# Side-chain chemistry at an antibody interface with a YdhG-like protein

A surface that mixes charged and nonpolar side chains poses a chemical problem: a binder must displace water from the greasy patches without stranding the charges beside them. The target here, a YdhG-like domain-containing protein from Alphaproteobacteria, presents such a surface to an antibody Fv. Every structure and binding effect described below is computed, not measured.

Target sequence: MDTNDIHDIDAAIKEIVDTLHPDARYLPKYGGEVIAPDPDSDKTFVGGIYAYDGYVSLELSKGATFDDPSARLEGKGKARRHLKFQSAQEVADKDAAFYLRQALADYL

Starting Fv: VH: QVQLVQSGAEVKKPGSSVKVSCKASGGTYGTSVVHWVRQAPGQGLEWIGRINLSRGTTNYNQKFKGRATITADKSTSTAYMELSSLRSEDTAVYYCARLDFSKYSDTYYWGQGTLVTVSS VL: QIQLTQSPSSLSASVGDRVTITCSASSSVFFLYWYQQKPGKAPKAWIYYTSSLQSGVPSRFSGSGSGTDYTLTISSLQPEDFATYYCQQGPGSGWTFGGGTKVEIK

Here is the predicted structure of the unmutated complex.
Amino acid sequence: MDTNDIHDIDAAIKEIVDTLHPDARYLPKYGGEVIAPDPDSDKTFVGGIYAYDGYVSLELSKGATFDDPSARLEGKGKARRHLKFQSAQEVADKDAAFYLRQALADYL
Amino acid sequence: QVQLVQSGAEVKKPGSSVKVSCKASGGTYGTSVVHWVRQAPGQGLEWIGRINLSRGTTNYNQKFKGRATITADKSTSTAYMELSSLRSEDTAVYYCARLDFSKYSDTYYWGQGTLVTVSS
Amino acid sequence: QIQLTQSPSSLSASVGDRVTITCSASSSVFFLYWYQQKPGKAPKAWIYYTSSLQSGVPSRFSGSGSGTDYTLTISSLQPEDFATYYCQQGPGSGWTFGGGTKVEIK
């Protein structure tokens, strides 16, 4: 996966977040960026965007609590789930917006 | 179902200002973001700007910067768009649009439109 | 600012025809949106995130594309499909719209 693919996936995720909640911020943490929905807090996050070899992961801090009728969420943690993307088109195809609106629900 | 009701048609003279309102009523709302779009007679759609109702933050099409002012009143679920220094080219139907969604769909709802006519 | 060029600006077609409308961006975009507008009515959201159909949109509609080149296709045109279709990109630099494609009965 090259730098252009990573940039395109990152931008596609952020376009969805900005559509839903334009006051969201992206803060460097943990080797990627966390999604900070509260403009008054640098410590409250709903997830993050992380590039790995071969994919970009959208992490969802409370993903275990989300409605997931198509069983798209991955992960084994108590609370965290994620979506993996190999292209910007997959951000739409895996319906990232459906999960991001649940992640941002308290701030909408 | 969410409905967006806009203020009535207006006839304005060149050089004046117009303020169009867009009130959300009924249903359940999804987001706090309201967009403003206009359409001149026989022409395409043109984005003016947007507001996040919860914070009052705005973003404008550069074409309208300095003339358009988008504001909101959260207590009445109403957004406003004011356009100053009107000219005949500003004659158009002005629309508001708001994203609303359930768990299973995203839908932009559009107001009915407000005709603003600028003539001497 | 990104400019969107729709082609054709108008077309005449018969019921049952396959119709393809294109939208070209002046630089790469990540998602493209489509609206249907009938005379005297507000636009209706039709396709979001390039290829996802809005609720109630018939399956004969499809969207595709990436980078600068995007299409809306109607596989078998029906009488209710005669309208003007607009492409739109955003929210990155704000919304921009294509010039529209009017689909008329032949």
């Amino acid at each position: 996966m090259d730098t252009n693919d990573i940039h395109d996936i990152d931008a596609a995720i952020k376009e969805i977040v900005d559509t839903l909640h334009p006051d969201a911020r992206y803060l460097p943490k943990y080797g990627g960026e966390v999604i900070a929905p509260d403009p008054d807090s640098d410590k409250t996050f709903v997830g993050g965007i992380y590039a790995y070899d071969g994919y970009v992961s959208l992490e969802l801090s409370k993903g275990a609590t989300f409605d997931d009728p198509s069983a798209r969420l991955e992960g084994k943690g108590k609370a965290r789930r994620h979506l993996k993307f190999q292209s910007a088109q997959e951000v739409a195809d895996k319906d990232a917006a459906f999960y991001l609106r649940q992640a941002l629900a308290d701030y909408l | 179902q969410v409905q967006l009701v806009q203020s009535g048609a207006e006839v304005k003279k060149p050089g004046s200002s117009v303020k169009v309102s867009c009130k959300a009523s009924g249903g359940t709302y999804g987001t706090s973001v309201v967009h403003w779009v206009r359409q001149a007679p026989g022409q395409g759609l043109e984005w003016i700007g947007r507001i996040n109702l919860s914070r009052g933050t705005t973003n404008y099409n550069q074409k309208f910067k300095g003339r358009a002012t988008i504001t909101a009143d959260k207590s009445t679920s109403t957004a406003y768009m004011e356009l100053s220094s009107l000219r005949s080219e500003d004659t158009a139907v002005y629309y508001c649009a708001r994203l609303d969604f359930s768990k299973y769909s995203d839908t932009y709802y559009w107001g009915q439109g407000t005709l603003v006519t600028v003539s001497s | 600012q990104i400019q969107l060029t729709q082609s054709p600006s108008s077309l005449s077609a018969s019921v049952g025809d396959r119709v393809t409308i294109t939208c070209s961006a002046s630089s790469s975009v990540f998602f493209l949106y489509w609206y249907q507008q009938k005379p005297g009515k507000a636009p209706k959201a039709w396709i979001y995130y390039t290829s996802s159909l809005q609720s109630g949109v018939p399956s004969r509609f499809s969207g595709s594309g990436s980078g600068t080149d995007y299409t809306l296709t109607i596989s078998s045109l029906q009488p209710e499909d005669f309208a003007t279709y607009y492409c739109q990109q955003g929210p990155g630099s704000g919304w921009t719209f294509g010039g529209g494609t009017k689909v008329e009965i032949k």

Numbering is sequential along each chain and follows no antibody scheme. Each step compares one mutation with the reference, the best design so far. The first reference is the starting Fv, which the model cannot place on the target with confidence.

## CDR-H3, CDR-L2 and CDR-H2

In step 1, heavy-chain Phe101Val in CDR-H3 is predicted to improve binding greatly. The complex now has a defined pose, with valine against target Leu20, Arg101 and Leu108. A compact nonpolar group probably fits where a phenyl ring is too bulky. This variant becomes the reference.

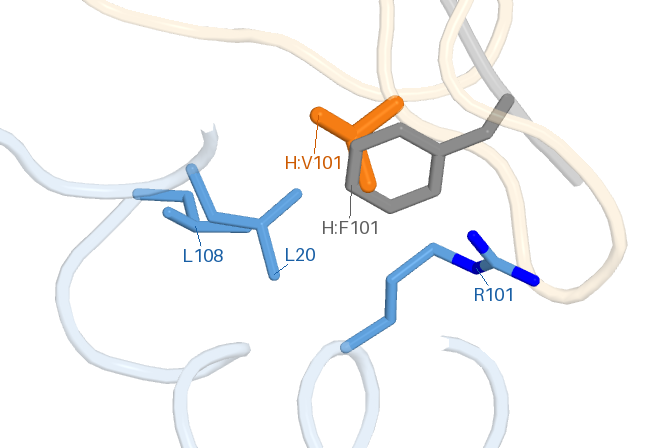
Heavy-chain Phe101Val, with the old side chain in gray, the new one in orange and target Leu20, Arg101 and Leu108 in blue. Dashes in these pictures mark polar contacts in a single prediction; the discussion ignores those that don't recur across predictions.

Step 2, heavy-chain Leu99Ser in the same loop, is strongly disfavored by the calculation. Leucine rests against target Thr19, whereas serine leaves no reliable pose, perhaps because it is too short and polar to cover that surface. Leucine stays.

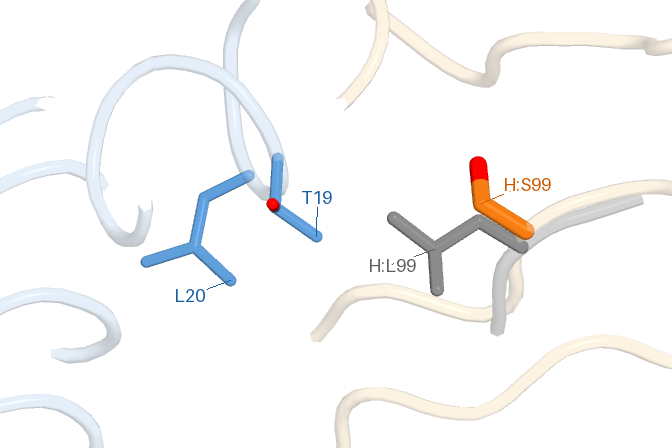
Heavy-chain Leu99Ser beside target Thr19 and Leu20.

With light-chain Tyr49Ile in CDR-L2, step 3 is predicted to bind far worse. Tyrosine contacts target Ile16 and Ala97, but the isoleucine variant cannot be placed confidently. Hydrophobicity alone seems insufficient, and tyrosine is kept.

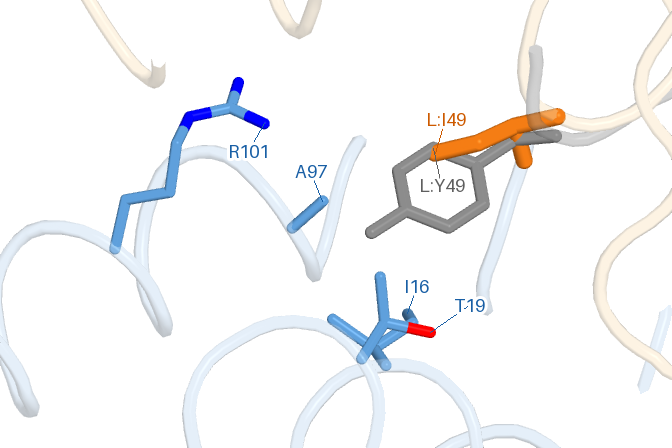
Light-chain Tyr49Ile laid onto the earlier pose, with target Ile16, Thr19, Ala97 and Arg101.

Step 4, heavy-chain Asn52Asp in CDR-H2, is predicted to impair binding severely. Asparagine hydrogen-bonds to target Asp23, and with aspartate the pose becomes uncertain. The two have similar shapes, so the likely cause is the exchange of a hydrogen-bond donor for a negative charge facing another carboxylate. The reference stands.

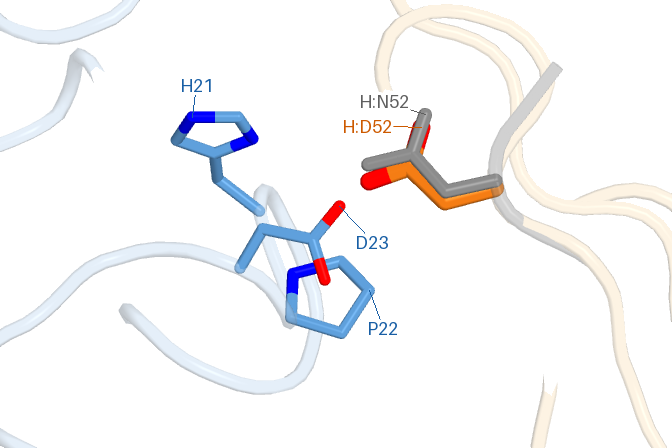
Heavy-chain Asn52Asp laid onto the earlier pose, with target His21, Pro22 and Asp23.

## CDR-L1 and CDR-L2 against the helices

In step 5, the variant with light-chain Phe30Val in CDR-L1 is predicted to bind better. Phenylalanine touches target Asp8, Ala11 and Ala12, while valine keeps only the alanines. Elsewhere, heavy-chain Thr57 gains packing against target Asp23. A small side chain may let the loop settle more comfortably on the helix. Valine is carried forward.

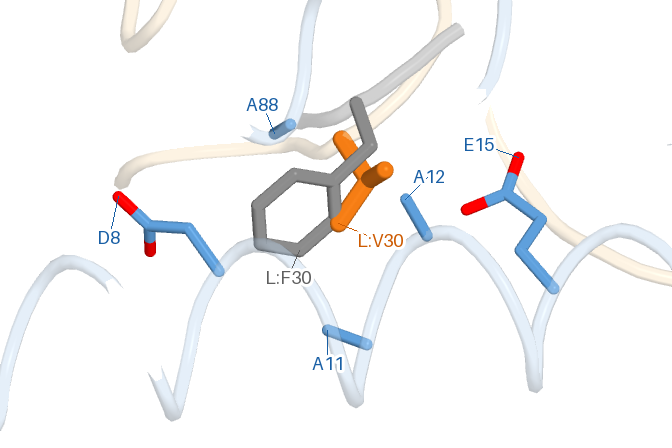
Light-chain Phe30Val with target Asp8, Ala11, Ala12, Glu15 and Ala88.

Light-chain Val30Leu, step 6, is less likely to bind, by the model. Leucine retains target Ala11 but loses Ala12. The heavy chain also rearranges: Ser54 and Tyr104 gain hydrogen bonds, but Thr57 loses its own to target Asp23, Arg50 leaves target Pro22, and Arg55 loses its salt bridge with target Asp40. The longer side chain may shift the whole Fv. Valine stays.

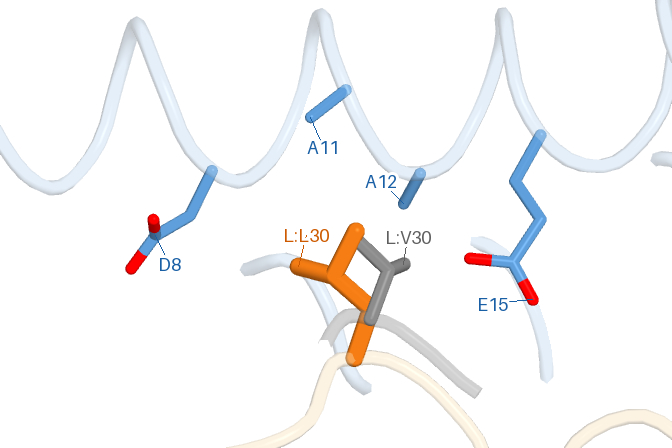
Light-chain Val30Leu with target Asp8, Ala11, Ala12 and Glu15.

Step 7, light-chain Tyr49Val, is heavily disfavored by the calculation. Packing against target Ile16 and Ala97 disappears, and in a different pose valine only grazes target Thr19 and Arg101. Together with step 3, this suggests a need for the reach or flat ring of tyrosine, which is retained.

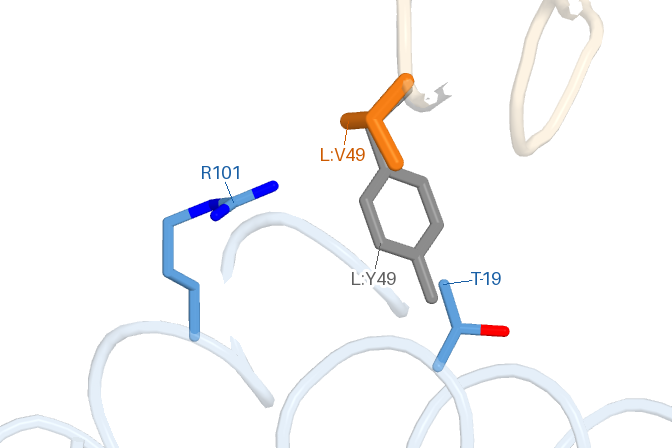
Light-chain Tyr49Val with target Thr19 and Arg101, the old binder laid onto the new pose.

## The middle of CDR-H3

In step 8, heavy-chain Lys103Trp is predicted to leave binding about the same. Lysine forms a salt bridge with target Asp67, lies against Phe98 and makes a backbone hydrogen bond to Arg101. Tryptophan holds no persistent contact, although light-chain Ser93 gains a backbone hydrogen bond to target Asp18. The lysine contacts thus appear dispensable, but the reference is unchanged.

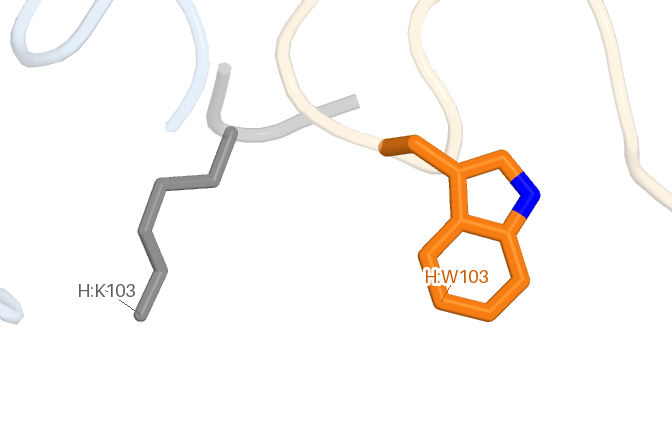
Heavy-chain Lys103Trp, the old binder laid onto the new pose, with no target residue near enough to draw.

Heavy-chain Tyr104Leu, step 9, is predicted to bind much worse. Tyrosine meets target Phe98 and makes a backbone hydrogen bond to target Arg101, while the leucine variant has no dependable pose. Aromatic packing may help position this loop, and tyrosine remains.

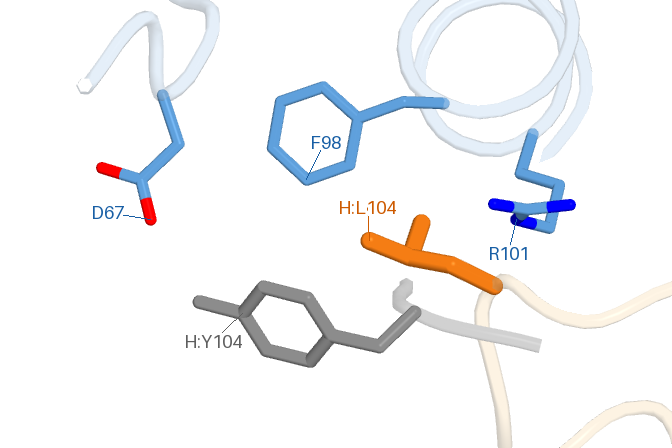
Heavy-chain Tyr104Leu laid onto the earlier pose, with target Asp67, Phe98 and Arg101.

Step 10, heavy-chain Lys103Gly, is favored by the calculation. Glycine gives up the lysine contacts, salt bridge included, and only brushes target Arg101. Heavy-chain Ser102 loses its backbone hydrogen bond to that arginine, while heavy-chain Ser32 gains a hydrogen bond to the backbone of target Leu108. Since tryptophan sheds the lysine contacts without benefit, the advantage may lie in glycine's backbone freedom. This variant becomes the reference.

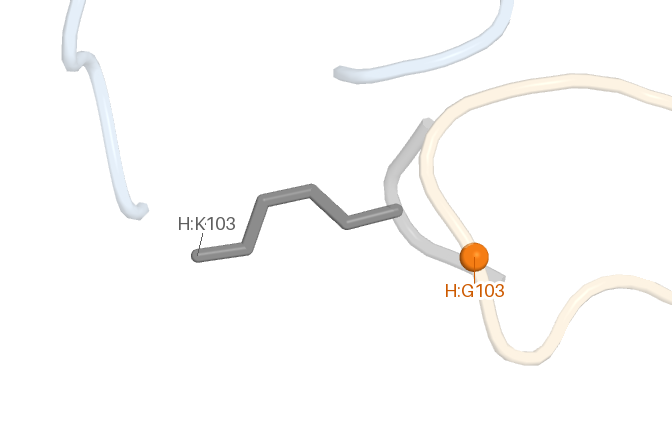
Heavy-chain Lys103Gly, the old binder laid onto the new pose, with no target residue within drawing range.

## CDR-L1 and CDR-L3

Step 11, light-chain Val30Phe, is predicted to impair binding sharply. In the current reference, valine touches target Asp8, Ala11, Ala12 and Glu15. Phenylalanine reaches only the first two, and light-chain Tyr33 loses its hydrogen bond to target Glu15. Bulk again seems to disturb the seating of the loop, and valine stays.

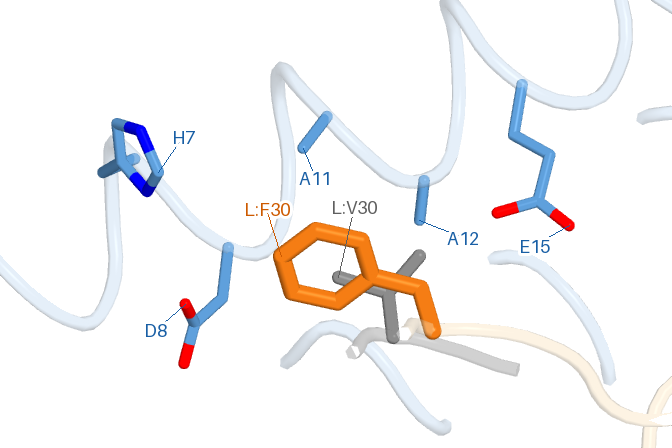
Light-chain Val30Phe with target His7, Asp8, Ala11, Ala12 and Glu15.

With light-chain Pro91Tyr in CDR-L3, step 12 is more likely to bind, by the model. Tyrosine keeps proline's contacts with target Glu15 and Thr19 but not Asp18. Light-chain Tyr33 takes over from Val30 in packing against Glu15, and light-chain Gly92 gains a backbone hydrogen bond to Thr19. Releasing proline's constraint may permit that bond. The mutation joins the reference.

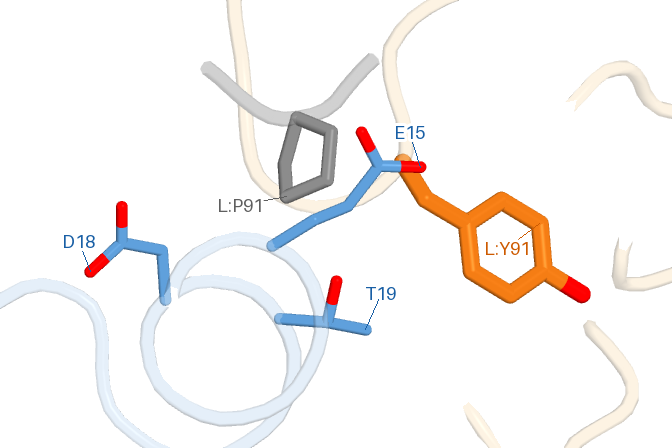
Light-chain Pro91Tyr with target Glu15, Asp18 and Thr19.

Step 13, light-chain Tyr33Asn in CDR-L1, is predicted to bind far worse. Tyrosine both lies against target Glu15 and hydrogen-bonds to it, whereas asparagine makes no lasting contact. The bond from light-chain Gly92 to target Thr19 also disappears. Asparagine can donate hydrogen bonds but is probably too short here. Tyrosine is kept.

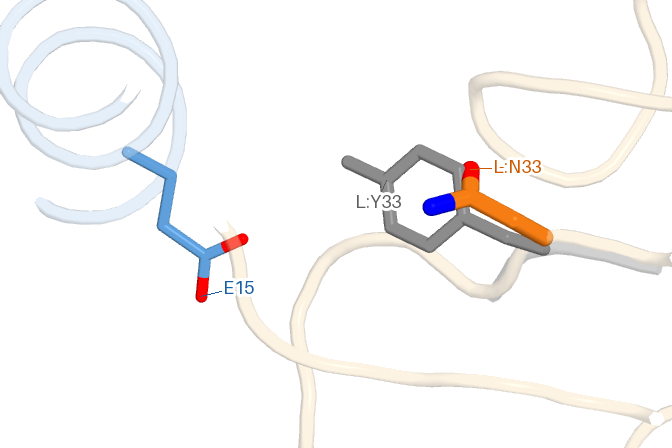
Light-chain Tyr33Asn beside target Glu15.

In step 14, light-chain Val30Tyr is strongly disfavored by the calculation. Tyrosine preserves valine's contacts with target Asp8, Ala11 and Ala12 and adds hydrogen bonds to His7 and Asp8. However, light-chain Tyr33, Tyr49 and Tyr91 lose packing against target Glu15, Ala92 and Thr19, respectively. The local gain apparently costs the wider fit, and the reference stands.

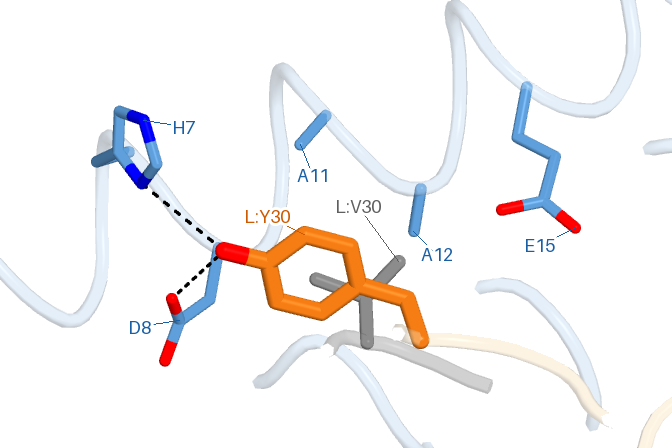
Light-chain Val30Tyr with target His7, Asp8, Ala11, Ala12 and Glu15.

## CDR-H2 and CDR-H1

Heavy-chain Asn52Val, step 15, is predicted to impair binding. The hydrogen bond to target Asp23 gives way to packing against Pro22, and heavy-chain Ser32 loses its bond to target Leu108. Like aspartate, valine has no side-chain donor, which this position seems to need. Asparagine remains.

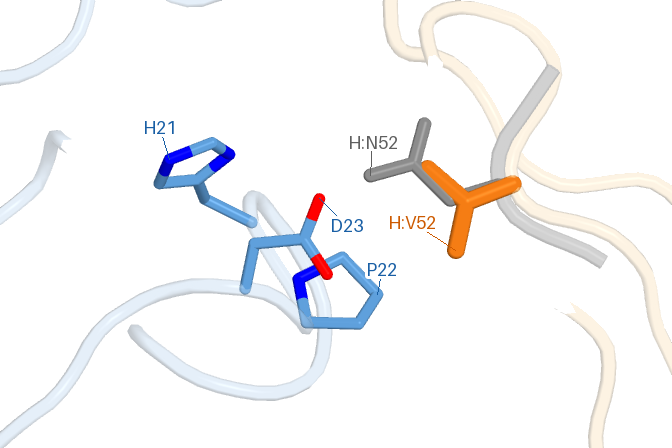
Heavy-chain Asn52Val with target His21, Pro22 and Asp23.

With heavy-chain Ser32Ile in CDR-H1, step 16 is much less likely to bind, by the model. Serine hydrogen-bonds to the backbone of target Leu108, while isoleucine finds no stable partner. New packing between heavy-chain Asn52 and target Pro22 apparently cannot offset the lost hydroxyl or the added bulk. Serine stays.

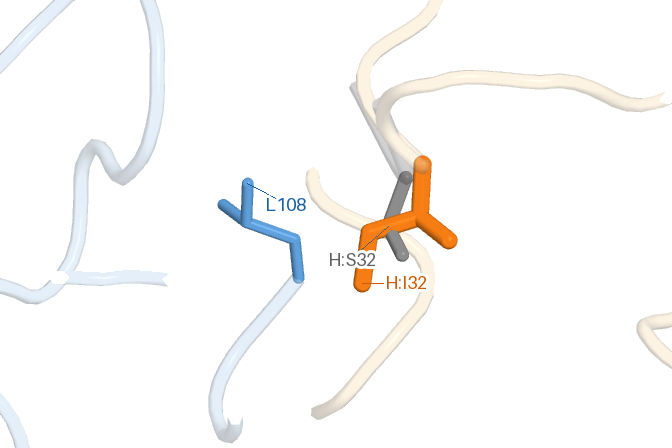
Heavy-chain Ser32Ile beside target Leu108.

## The whole interface

The highest-ranked variant is that of step 12, which combines heavy-chain Phe101Val and Lys103Gly with light-chain Phe30Val and Pro91Tyr. It is predicted to bind far better than the starting Fv, and its interface is modelled with confidence.

Final Fv: VH: QVQLVQSGAEVKKPGSSVKVSCKASGGTYGTSVVHWVRQAPGQGLEWIGRINLSRGTTNYNQKFKGRATITADKSTSTAYMELSSLRSEDTAVYYCARLDVSGYSDTYYWGQGTLVTVSS VL: QIQLTQSPSSLSASVGDRVTITCSASSSVVFLYWYQQKPGKAPKAWIYYTSSLQSGVPSRFSGSGSGTDYTLTISSLQPEDFATYYCQQGYGSGWTFGGGTKVEIK

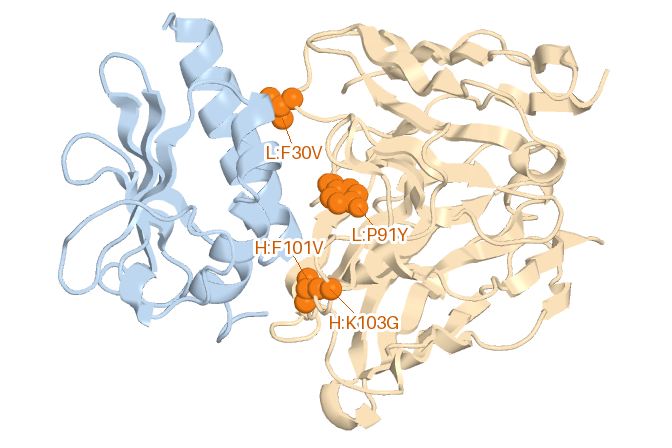
The final complex, with the target in pale blue, the binder in pale orange and side chains that differ from the start as orange spheres.

On the light chain, the predictions favor a small nonpolar residue at position 30, facing target Ala11 and Ala12. They also favor tyrosines at position 33 to bond with target Glu15, at 49 to cover Ile16, and at 91 to meet Glu15 and Thr19.

On the heavy chain, they favor aliphatic Leu99 and compact Val101 against target Thr19 and Arg101, with flexible Gly103 nearby. Tyr104 is preferred to leucine, although it is not among the final contacts. Small hydrogen-bond donors suit positions 32 and 52, opposite the target's Leu108 backbone and Asp23. Heavy-chain Arg55 and Asp106 form modelled salt bridges with target Asp40 and Arg101, but no step tests them.

The predictions argue against bulk at light-chain 30 or heavy-chain 101, a negative charge facing target Asp23, and shorter replacements for the contacting tyrosines. They favor side chains that preserve the fit of neighboring loops over those that add local contacts at its expense.